The starting design was a helical minibinder of 68 residues that sat against a polyhydroxyalkanoic acid system protein from Bradymonadaceae, meeting it mainly through its first and fourth helices and the loop preceding the fourth. All structures and effects on binding described here were predicted by computation, not measured.

The target sequence, possibly a single domain of the protein, was: MADITIRRAHGMDHAEAKDKVHQIVDDLDYVDTAKWNGDGTKADIKGKGFKGDVAVTDTELVVNINLKLFAKPLKGKIEDQINKRMDSYFA

The binder began as: DDIFAAIFRAQEYADILEDPEERKKYSKRELRRMKSTALRIVRAGVREGIYDAELARKILKVLRRFDQ

Modelled complex:
């Protein structure tokens, strides 16, 4: 039961999608750590006020974010920021 | 931008203040500054309409416990 769940079709091949999602995670300013799995298709991400996960499948990006107490009111703004990054990279 | 970073910093400071092992890494002066900074950020968030009164009350109550 994540505070933010985004599921989005990416429309490109799997290798391109992996490269793009890696760039998106690297560009998120508030992420302190990202731990990718062995094939680079999933990452656990953590920041000071949140934690979550990002996954890329053959067809979709899936993002789940849980917010800590102080950051809960930022749900909409954080969701908008992630969608803007996805828009920028996945057109 | 600045408000996002500030709120995340306030959360980080609260996490440090709550954890006895993290508190050991800082002087008493540094811990007091973390608390006062977190309080200022939350009060600004109230003024900007980010926090409703109930959430603000809960957060401020948590922060005021750390001054001992």
């Amino acid at each position: 039961m994540a505070d933010i769940t985004i599921r989005r079709a990416h429309g490109m091949d799997h290798a391109e999608a992996k490269d793009k999602v890696h760039q998106i995670v690297d560009d998120l300013d508030y992420v302190d750590t990202a731990k990718w799995n062995g094939d680079g298709t999933k990452a656990d991400i953590k920041g000071k006020g949140f934690k979550g996960d990002v996954a890329v499948t053959d067809t979709e990006l899936v993002v789940n974010i849980n917010l800590k107490l102080f950051a809960k009111p930022l749900k909409g703004k954080i969701e908008d920021q992630i969608n803007k990054r996805m828009d920028s990279y996945f057109a | 931008d600045d408000i996002f970073a500030a709120i995340f910093r306030a959360q980080e400071y609260a996490d440090i203040l709550e954890d006895p092992e993290e508190r050991k890494k800082y002087s008493k002066r540094e811990l007091r500054r973390m608390k006062s900074t977190a309080l200022r950020i939350v009060r600004a968030g109230v003024r900007e309409g980010i926090y409703d009164a109930e959430l603000a009350r809960k957060i401020l109550k948590v922060l005021r416990r750390f001054d001992q």

Target Phe70 lay among binder residues Ile7, Ala10, Gln11, Ala14, Val42, Tyr51, Ile59 and Leu63. Nearby, the target's helical Leu69, Pro73 and Leu74 offered more nonpolar surface. Binder Phe8 reached toward the target loops bearing Tyr30, Lys48 and Gly49, and binder Asp15 paired with target Lys68. Each candidate was made from the working design, meaning the best so far, and was compared with it.

The first candidate, Y51Q, replaced a binder loop tyrosine that rested against target Phe70 and Pro73 and hydrogen-bonded to the Phe70 backbone. The modelled interface deteriorated. Gln51 kept only the Pro73 contact, and binder Ile50 lost its own contact with that proline. Although glutamine can form hydrogen bonds, it probably lacked the reach and flat surface of the tyrosine.

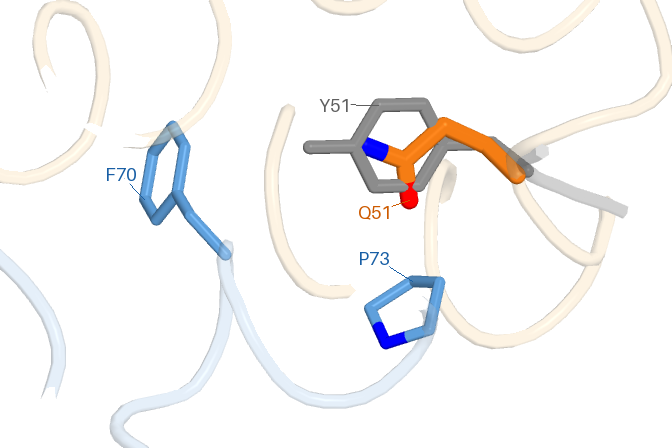
Y51Q beside target Phe70 and Pro73, with the old side chain in gray, the new one in orange and target residues in blue. Only one of the repeated predictions is pictured each time, with dashes for its possible hydrogen bonds; the text goes by what most predictions agree on, which may be fewer bonds.

V42R put arginine in place of a valine in the binder's third helix that touched target Phe70. The modelled interface was essentially unchanged, and the change was not kept. Arg42 made no lasting target contact, while binder Lys58 met target Leu69. The valine's share in surrounding Phe70 therefore seemed dispensable.

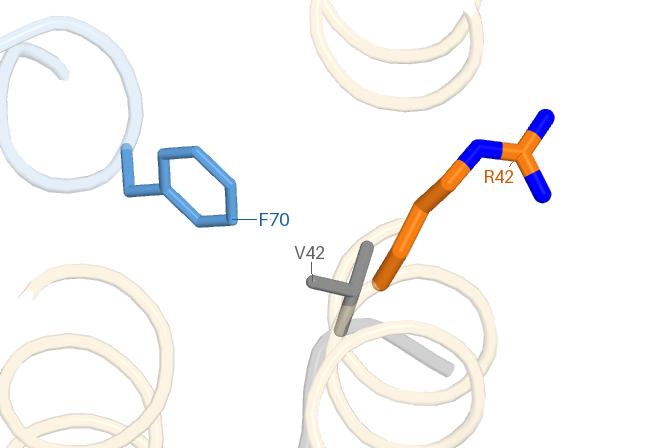
V42R shown with target Phe70.

In the binder's first helix, F4I exchanged an aromatic ring lying against target Leu74 and Lys77 for a smaller, branched side chain. This improved the modelled interface, and the candidate became the working design. Ile4 preserved both contacts and added target Tyr30. The gain may have come from that contact or simply from removing a bulky ring.

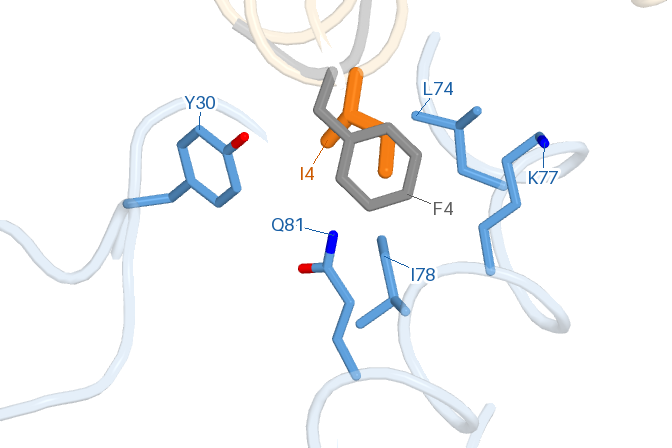
F4I among target Tyr30, Leu74, Lys77, Ile78 and Gln81.

A5E altered the neighboring binder alanine, which only grazed target Tyr30. The modelled interface held steady, so Ala5 stayed. The longer glutamate did lie against Tyr30, but the cost of partly shielding its charge from water may have offset the extra contact.

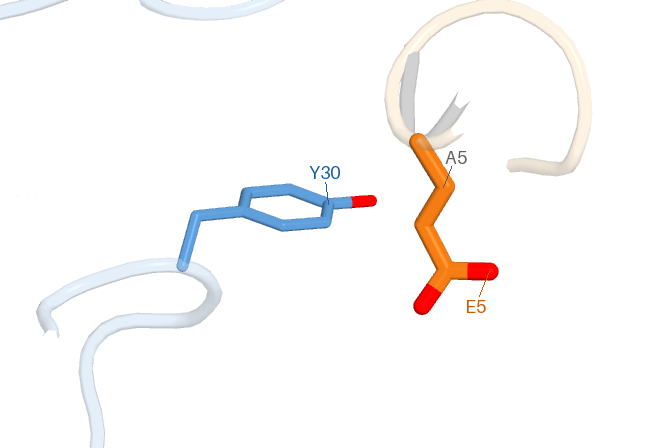
A5E next to target Tyr30.

Q11Y/I50V changed the binder's first helix and its loop together. Gln11 had touched target Gly49, Lys68 and Phe70 and hydrogen-bonded to the backbone of Leu69 and Phe70, while Ile50 had touched target Pro73. The modelled interface deteriorated sharply. The binder could no longer be placed reliably on the target. Loss of the glutamine's hydrogen bonds was a plausible cause, though this pair could not separate the two changes.

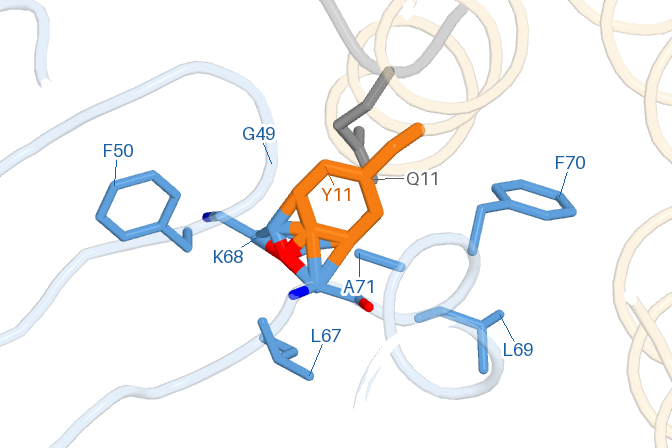
Q11Y with target Gly49, Phe50 and the stretch from Leu67 to Ala71.

D15M/V62G/L63H replaced binder Asp15, the salt-bridge partner of target Lys68, and two fourth-helix residues: Val62, which brushed target Leu69, and Leu63, which touched target Phe70. A large deterioration of the modelled interface followed. Met15 hardly reached Lys68, Gly62 had no stable contact, and His63 stayed against Phe70. The lost charge pair, a helix-weakening glycine and a more polar neighbor for Phe70 could each have contributed.

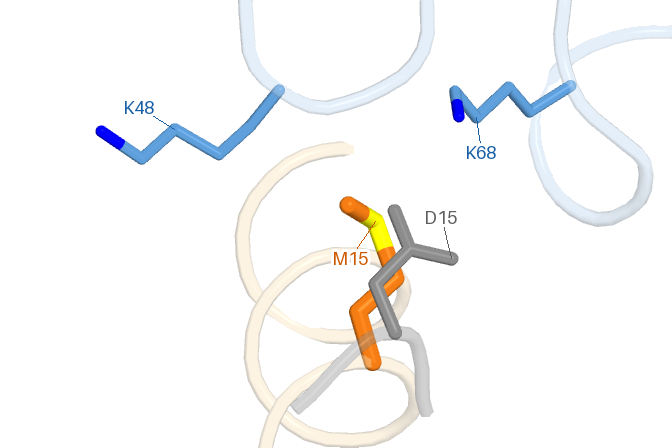
D15M near target Lys48 and Lys68.

A10V/L63A enlarged one binder residue touching target Phe70 and shrank another. The modelled interface deteriorated. Val10 still met Phe70, but Ala63 did not, and neither did binder Ile7. New contacts from binder Ile3 to target Lys77 and from binder Phe8 to target Lys48 did not compensate. Redistributing the bulk probably shifted the ring in its pocket.

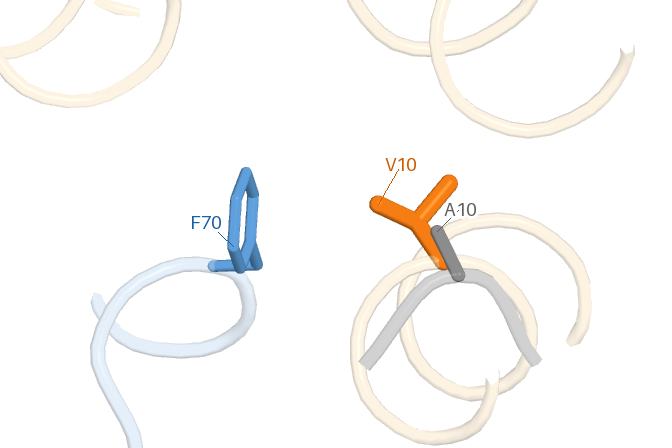
A10V beside target Phe70.

Q11Y was then made alone, again replacing the binder glutamine that hydrogen-bonded to the backbone of target Leu69 and Phe70. The modelled interface deteriorated severely, and no dependable arrangement of the complex emerged. This change was thus sufficient to explain the result of Q11Y/I50V. A rigid aromatic ring presumably could neither fit the space nor reproduce the amide's bonds.

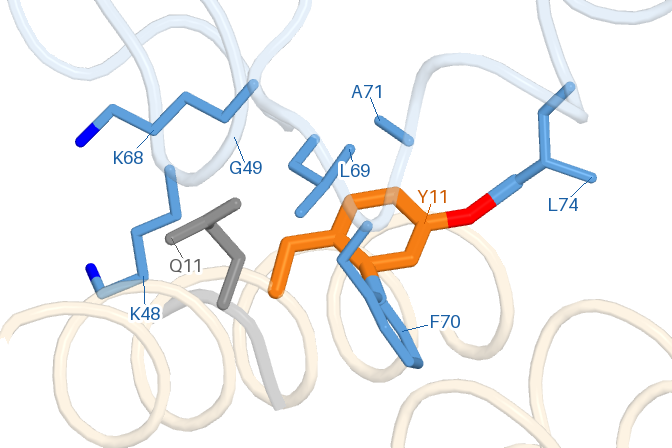
Q11Y with target Lys48, Gly49, Lys68, Leu69, Phe70, Ala71 and Leu74.

F8V/L63W acted on binder Phe8, which in the working design contacted target Tyr30, Gly49, Ala71 and Ile78, and on binder Leu63 beside target Phe70. The result was a much poorer modelled interface, with the binder's position too uncertain to assign contacts. Valine may have left a cavity, tryptophan may have crowded Phe70, or both.

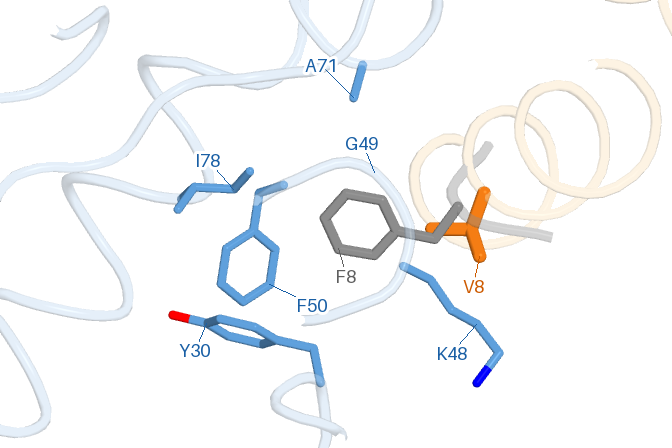
F8V among target Tyr30, Lys48, Gly49, Phe50, Ala71 and Ile78.

F8L/Q11S shortened both the binder ring that reached target Ile78 and the glutamine bonded to the target backbone. The modelled interface deteriorated. Leu8 touched target Tyr30, Lys48 and Leu74, Ser11 touched Phe70 without the hydrogen bonds, and binder Ile7 lost target Phe70 and Ala71. Leucine appeared to fill the site only partly, and serine was probably too short to reach the backbone.

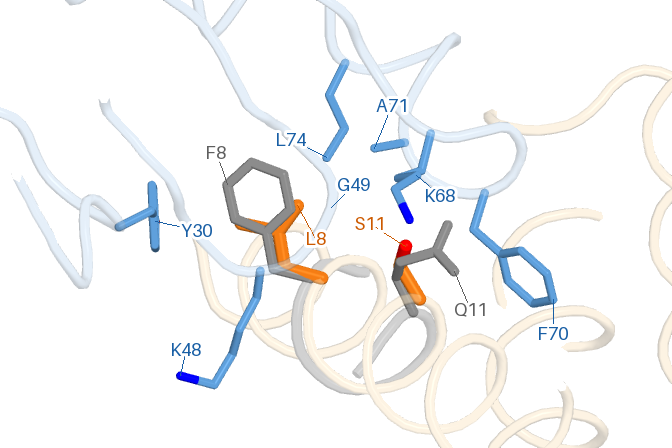
F8L/Q11S with target Tyr30, Lys48, Gly49, Lys68, Phe70, Ala71 and Leu74.

F8I/A10F/E12A fell entirely within the binder's first helix, where Phe8 lay by target Tyr30 and Ile78, Ala10 by target Phe70, and Glu12 by target Lys48. Together these changes made the modelled interface far worse. No trustworthy placement was found, so contacts could not show which was responsible.

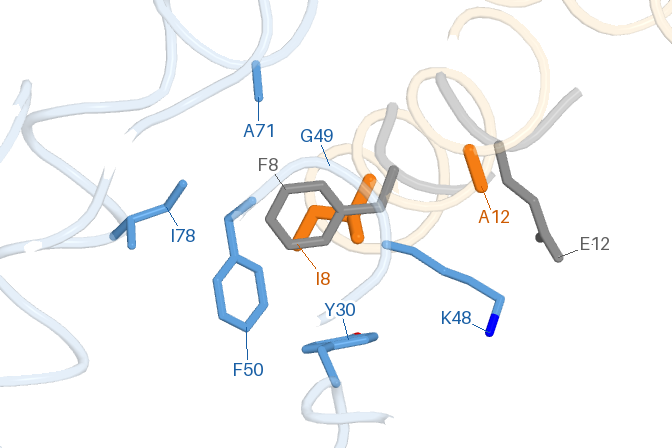
F8I and E12A with target Tyr30, Lys48, Gly49, Phe50, Ala71 and Ile78.

A5V/F8S enlarged the binder alanine at the edge of target Tyr30 and put a small polar residue in place of the ring spanning target Tyr30, Gly49, Ala71 and Ile78. The modelled interface deteriorated greatly. Val5 made no persistent contact, and Ser8 met only target Lys48, hydrogen-bonding to its backbone. That bond seemed a poor exchange for a buried ring, although the serine was not tested alone.

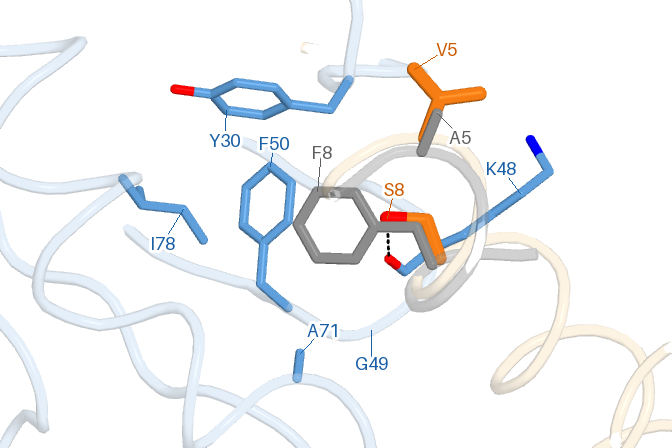
A5V/F8S beside target Tyr30, Lys48, Gly49, Phe50, Ala71 and Ile78.

L63I swapped the binder's fourth-helix leucine against target Phe70 for its isomer. It made no appreciable difference to the modelled interface, and Leu63 was retained. Ile63 also touched Phe70, suggesting that this side of the pocket tolerated different branching when size and hydrophobicity were preserved.

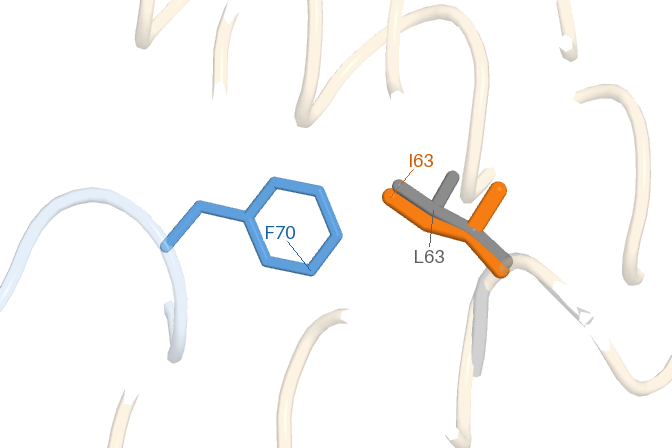
L63I next to target Phe70.

I4A trimmed the binder isoleucine that contacted target Tyr30, Leu74 and Lys77. The modelled interface remained about level, and the working design kept Ile4. Ala4 touched only Leu74, binder Phe8 traded target Ile78 for Leu74, and binder Lys58 reached target Leu69. Since alanine did about as well without touching Tyr30, the benefit of F4I more likely came from removing the ring.

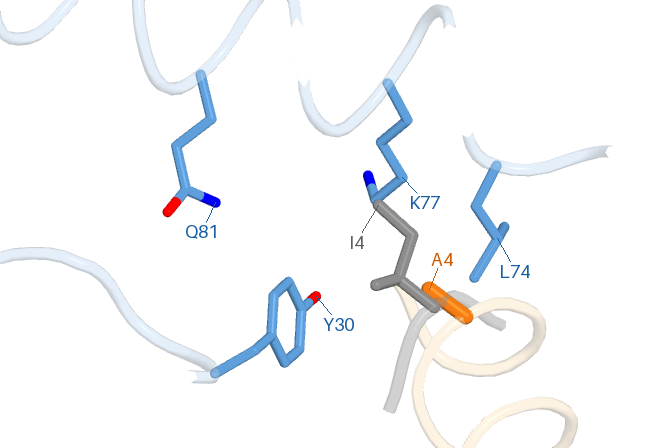
I4A with target Tyr30, Leu74, Lys77 and Gln81.

E12K/D15S/L55N replaced the binder's acidic residues facing target Lys48 and Lys68, along with a fourth-helix leucine lying on target Leu69 and Pro73. The modelled interface deteriorated. Lys12 still touched Lys48, but Ser15 only skimmed Lys68, as Asn55 did Pro73. Binder Ile7 and Ile50 also lost target Ala71 and Pro73, respectively. Poorer charge matching and reduced nonpolar cover were both plausible causes.

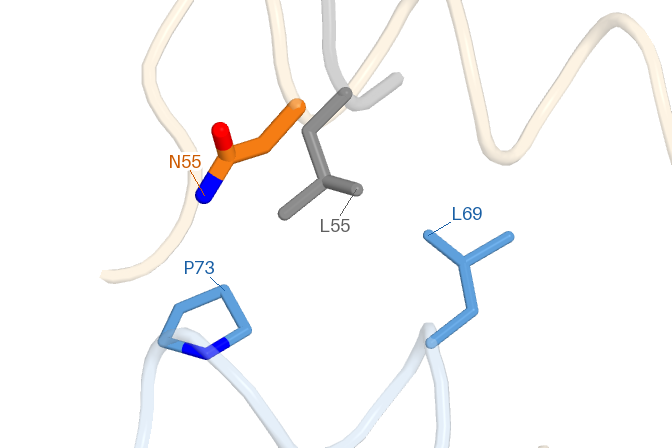
L55N near target Leu69 and Pro73.

A10F, on its own, placed an aromatic ring where the binder's alanine methyl group had met target Phe70. The deterioration of the modelled interface was severe, leaving the binder without a credible docking position. The new ring probably occupied space that Phe70 needed, which agreed with the setbacks in both earlier candidates that enlarged Ala10.

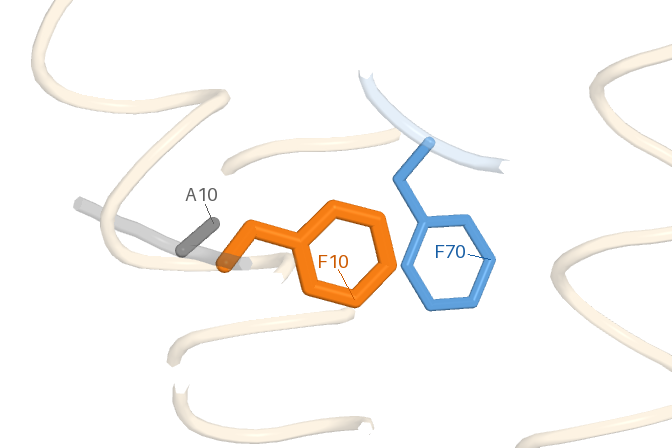
A10F shown with target Phe70.

I50V/L55F/V62I made nonpolar exchanges in the binder's loop and fourth helix. Ile50 had touched target Pro73, Leu55 had touched Leu69 and Pro73, and Val62 had just reached Leu69. The modelled interface improved, and all three changes entered the working design. Val50 met target Pro73 and Leu74, Phe55 covered Leu69 and Pro73, and Ile62 remained marginal. Binder Phe8 gained target Lys48 and binder Lys58 gained target Leu69, while binder Tyr51 lost its packing against Phe70. The combination may have fitted this nonpolar surface more closely, but no single change could be credited.

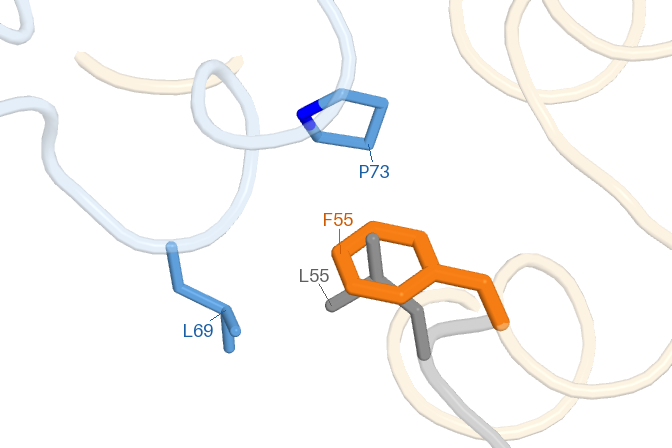
L55F beside target Leu69 and Pro73.

D1N/A44L changed the binder's first residue and an alanine in its third helix, neither of which had consistently contacted the target. The modelled interface improved, making this the working design. Asn1 formed a backbone hydrogen bond to target Tyr30, Leu44 stayed off the interface, and binder Lys58 lost target Leu69. The new bond may have steadied the binder's end, or leucine may have helped its internal packing; the two were not tested separately.

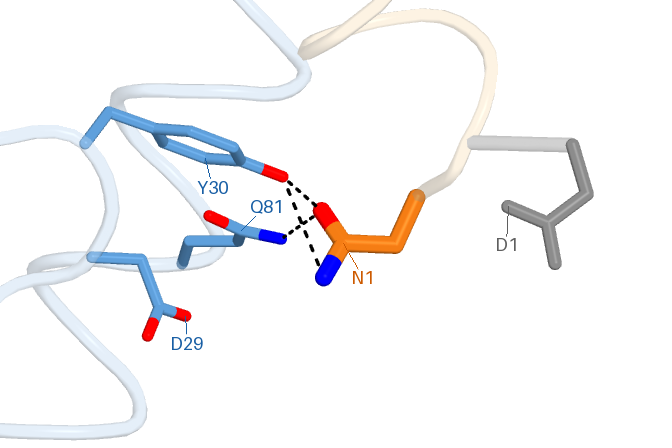
D1N with target Asp29, Tyr30 and Gln81, the old binder superimposed on the new pose.

That candidate was the best overall. It carried D1N/F4I/A44L/I50V/L55F/V62I, and its modelled interface was confidently predicted and greatly improved over the start. Its sequence was: NDIIAAIFRAQEYADILEDPEERKKYSKRELRRMKSTALRIVRLGVREGVYDAEFARKILKILRRFDQ

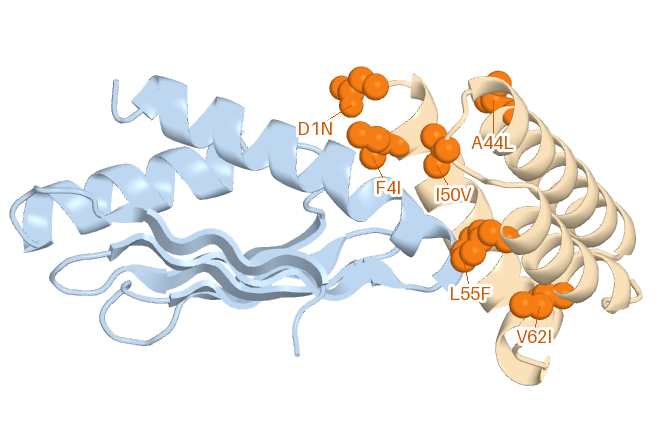
The whole final complex, with the target in pale blue, the binder in pale orange and side chains that differ from the start as orange spheres.

Taken together, the predictions favored a binder that enclosed target Phe70 in a nonpolar pocket, with small residues at binder positions 10 and 14 and medium aliphatic ones at 7, 59 and 63. They also favored hydrogen bonds to the adjoining target backbone from binder Gln11 and Tyr51. Single changes supported keeping Ala10, Gln11 and Tyr51, whereas the roles of positions 7, 14 and 59 rested on contacts alone. An aromatic residue at binder position 8 and an acidic one at 15, opposite target Lys68, also appeared preferable, though both were changed only in combinations.

Around this core, the predictions favored a side chain smaller than phenylalanine at binder position 4 and nonpolar cover for target Leu69, Pro73 and Leu74, supplied here by Val50 and Phe55. Binder positions 5 and 42 each tolerated a charged residue. The predictions weighed most clearly against aromatic bulk at positions 10 and 11 and, less directly, against shrinking Phe8 or making the nonpolar contacts at 55 and 63 polar.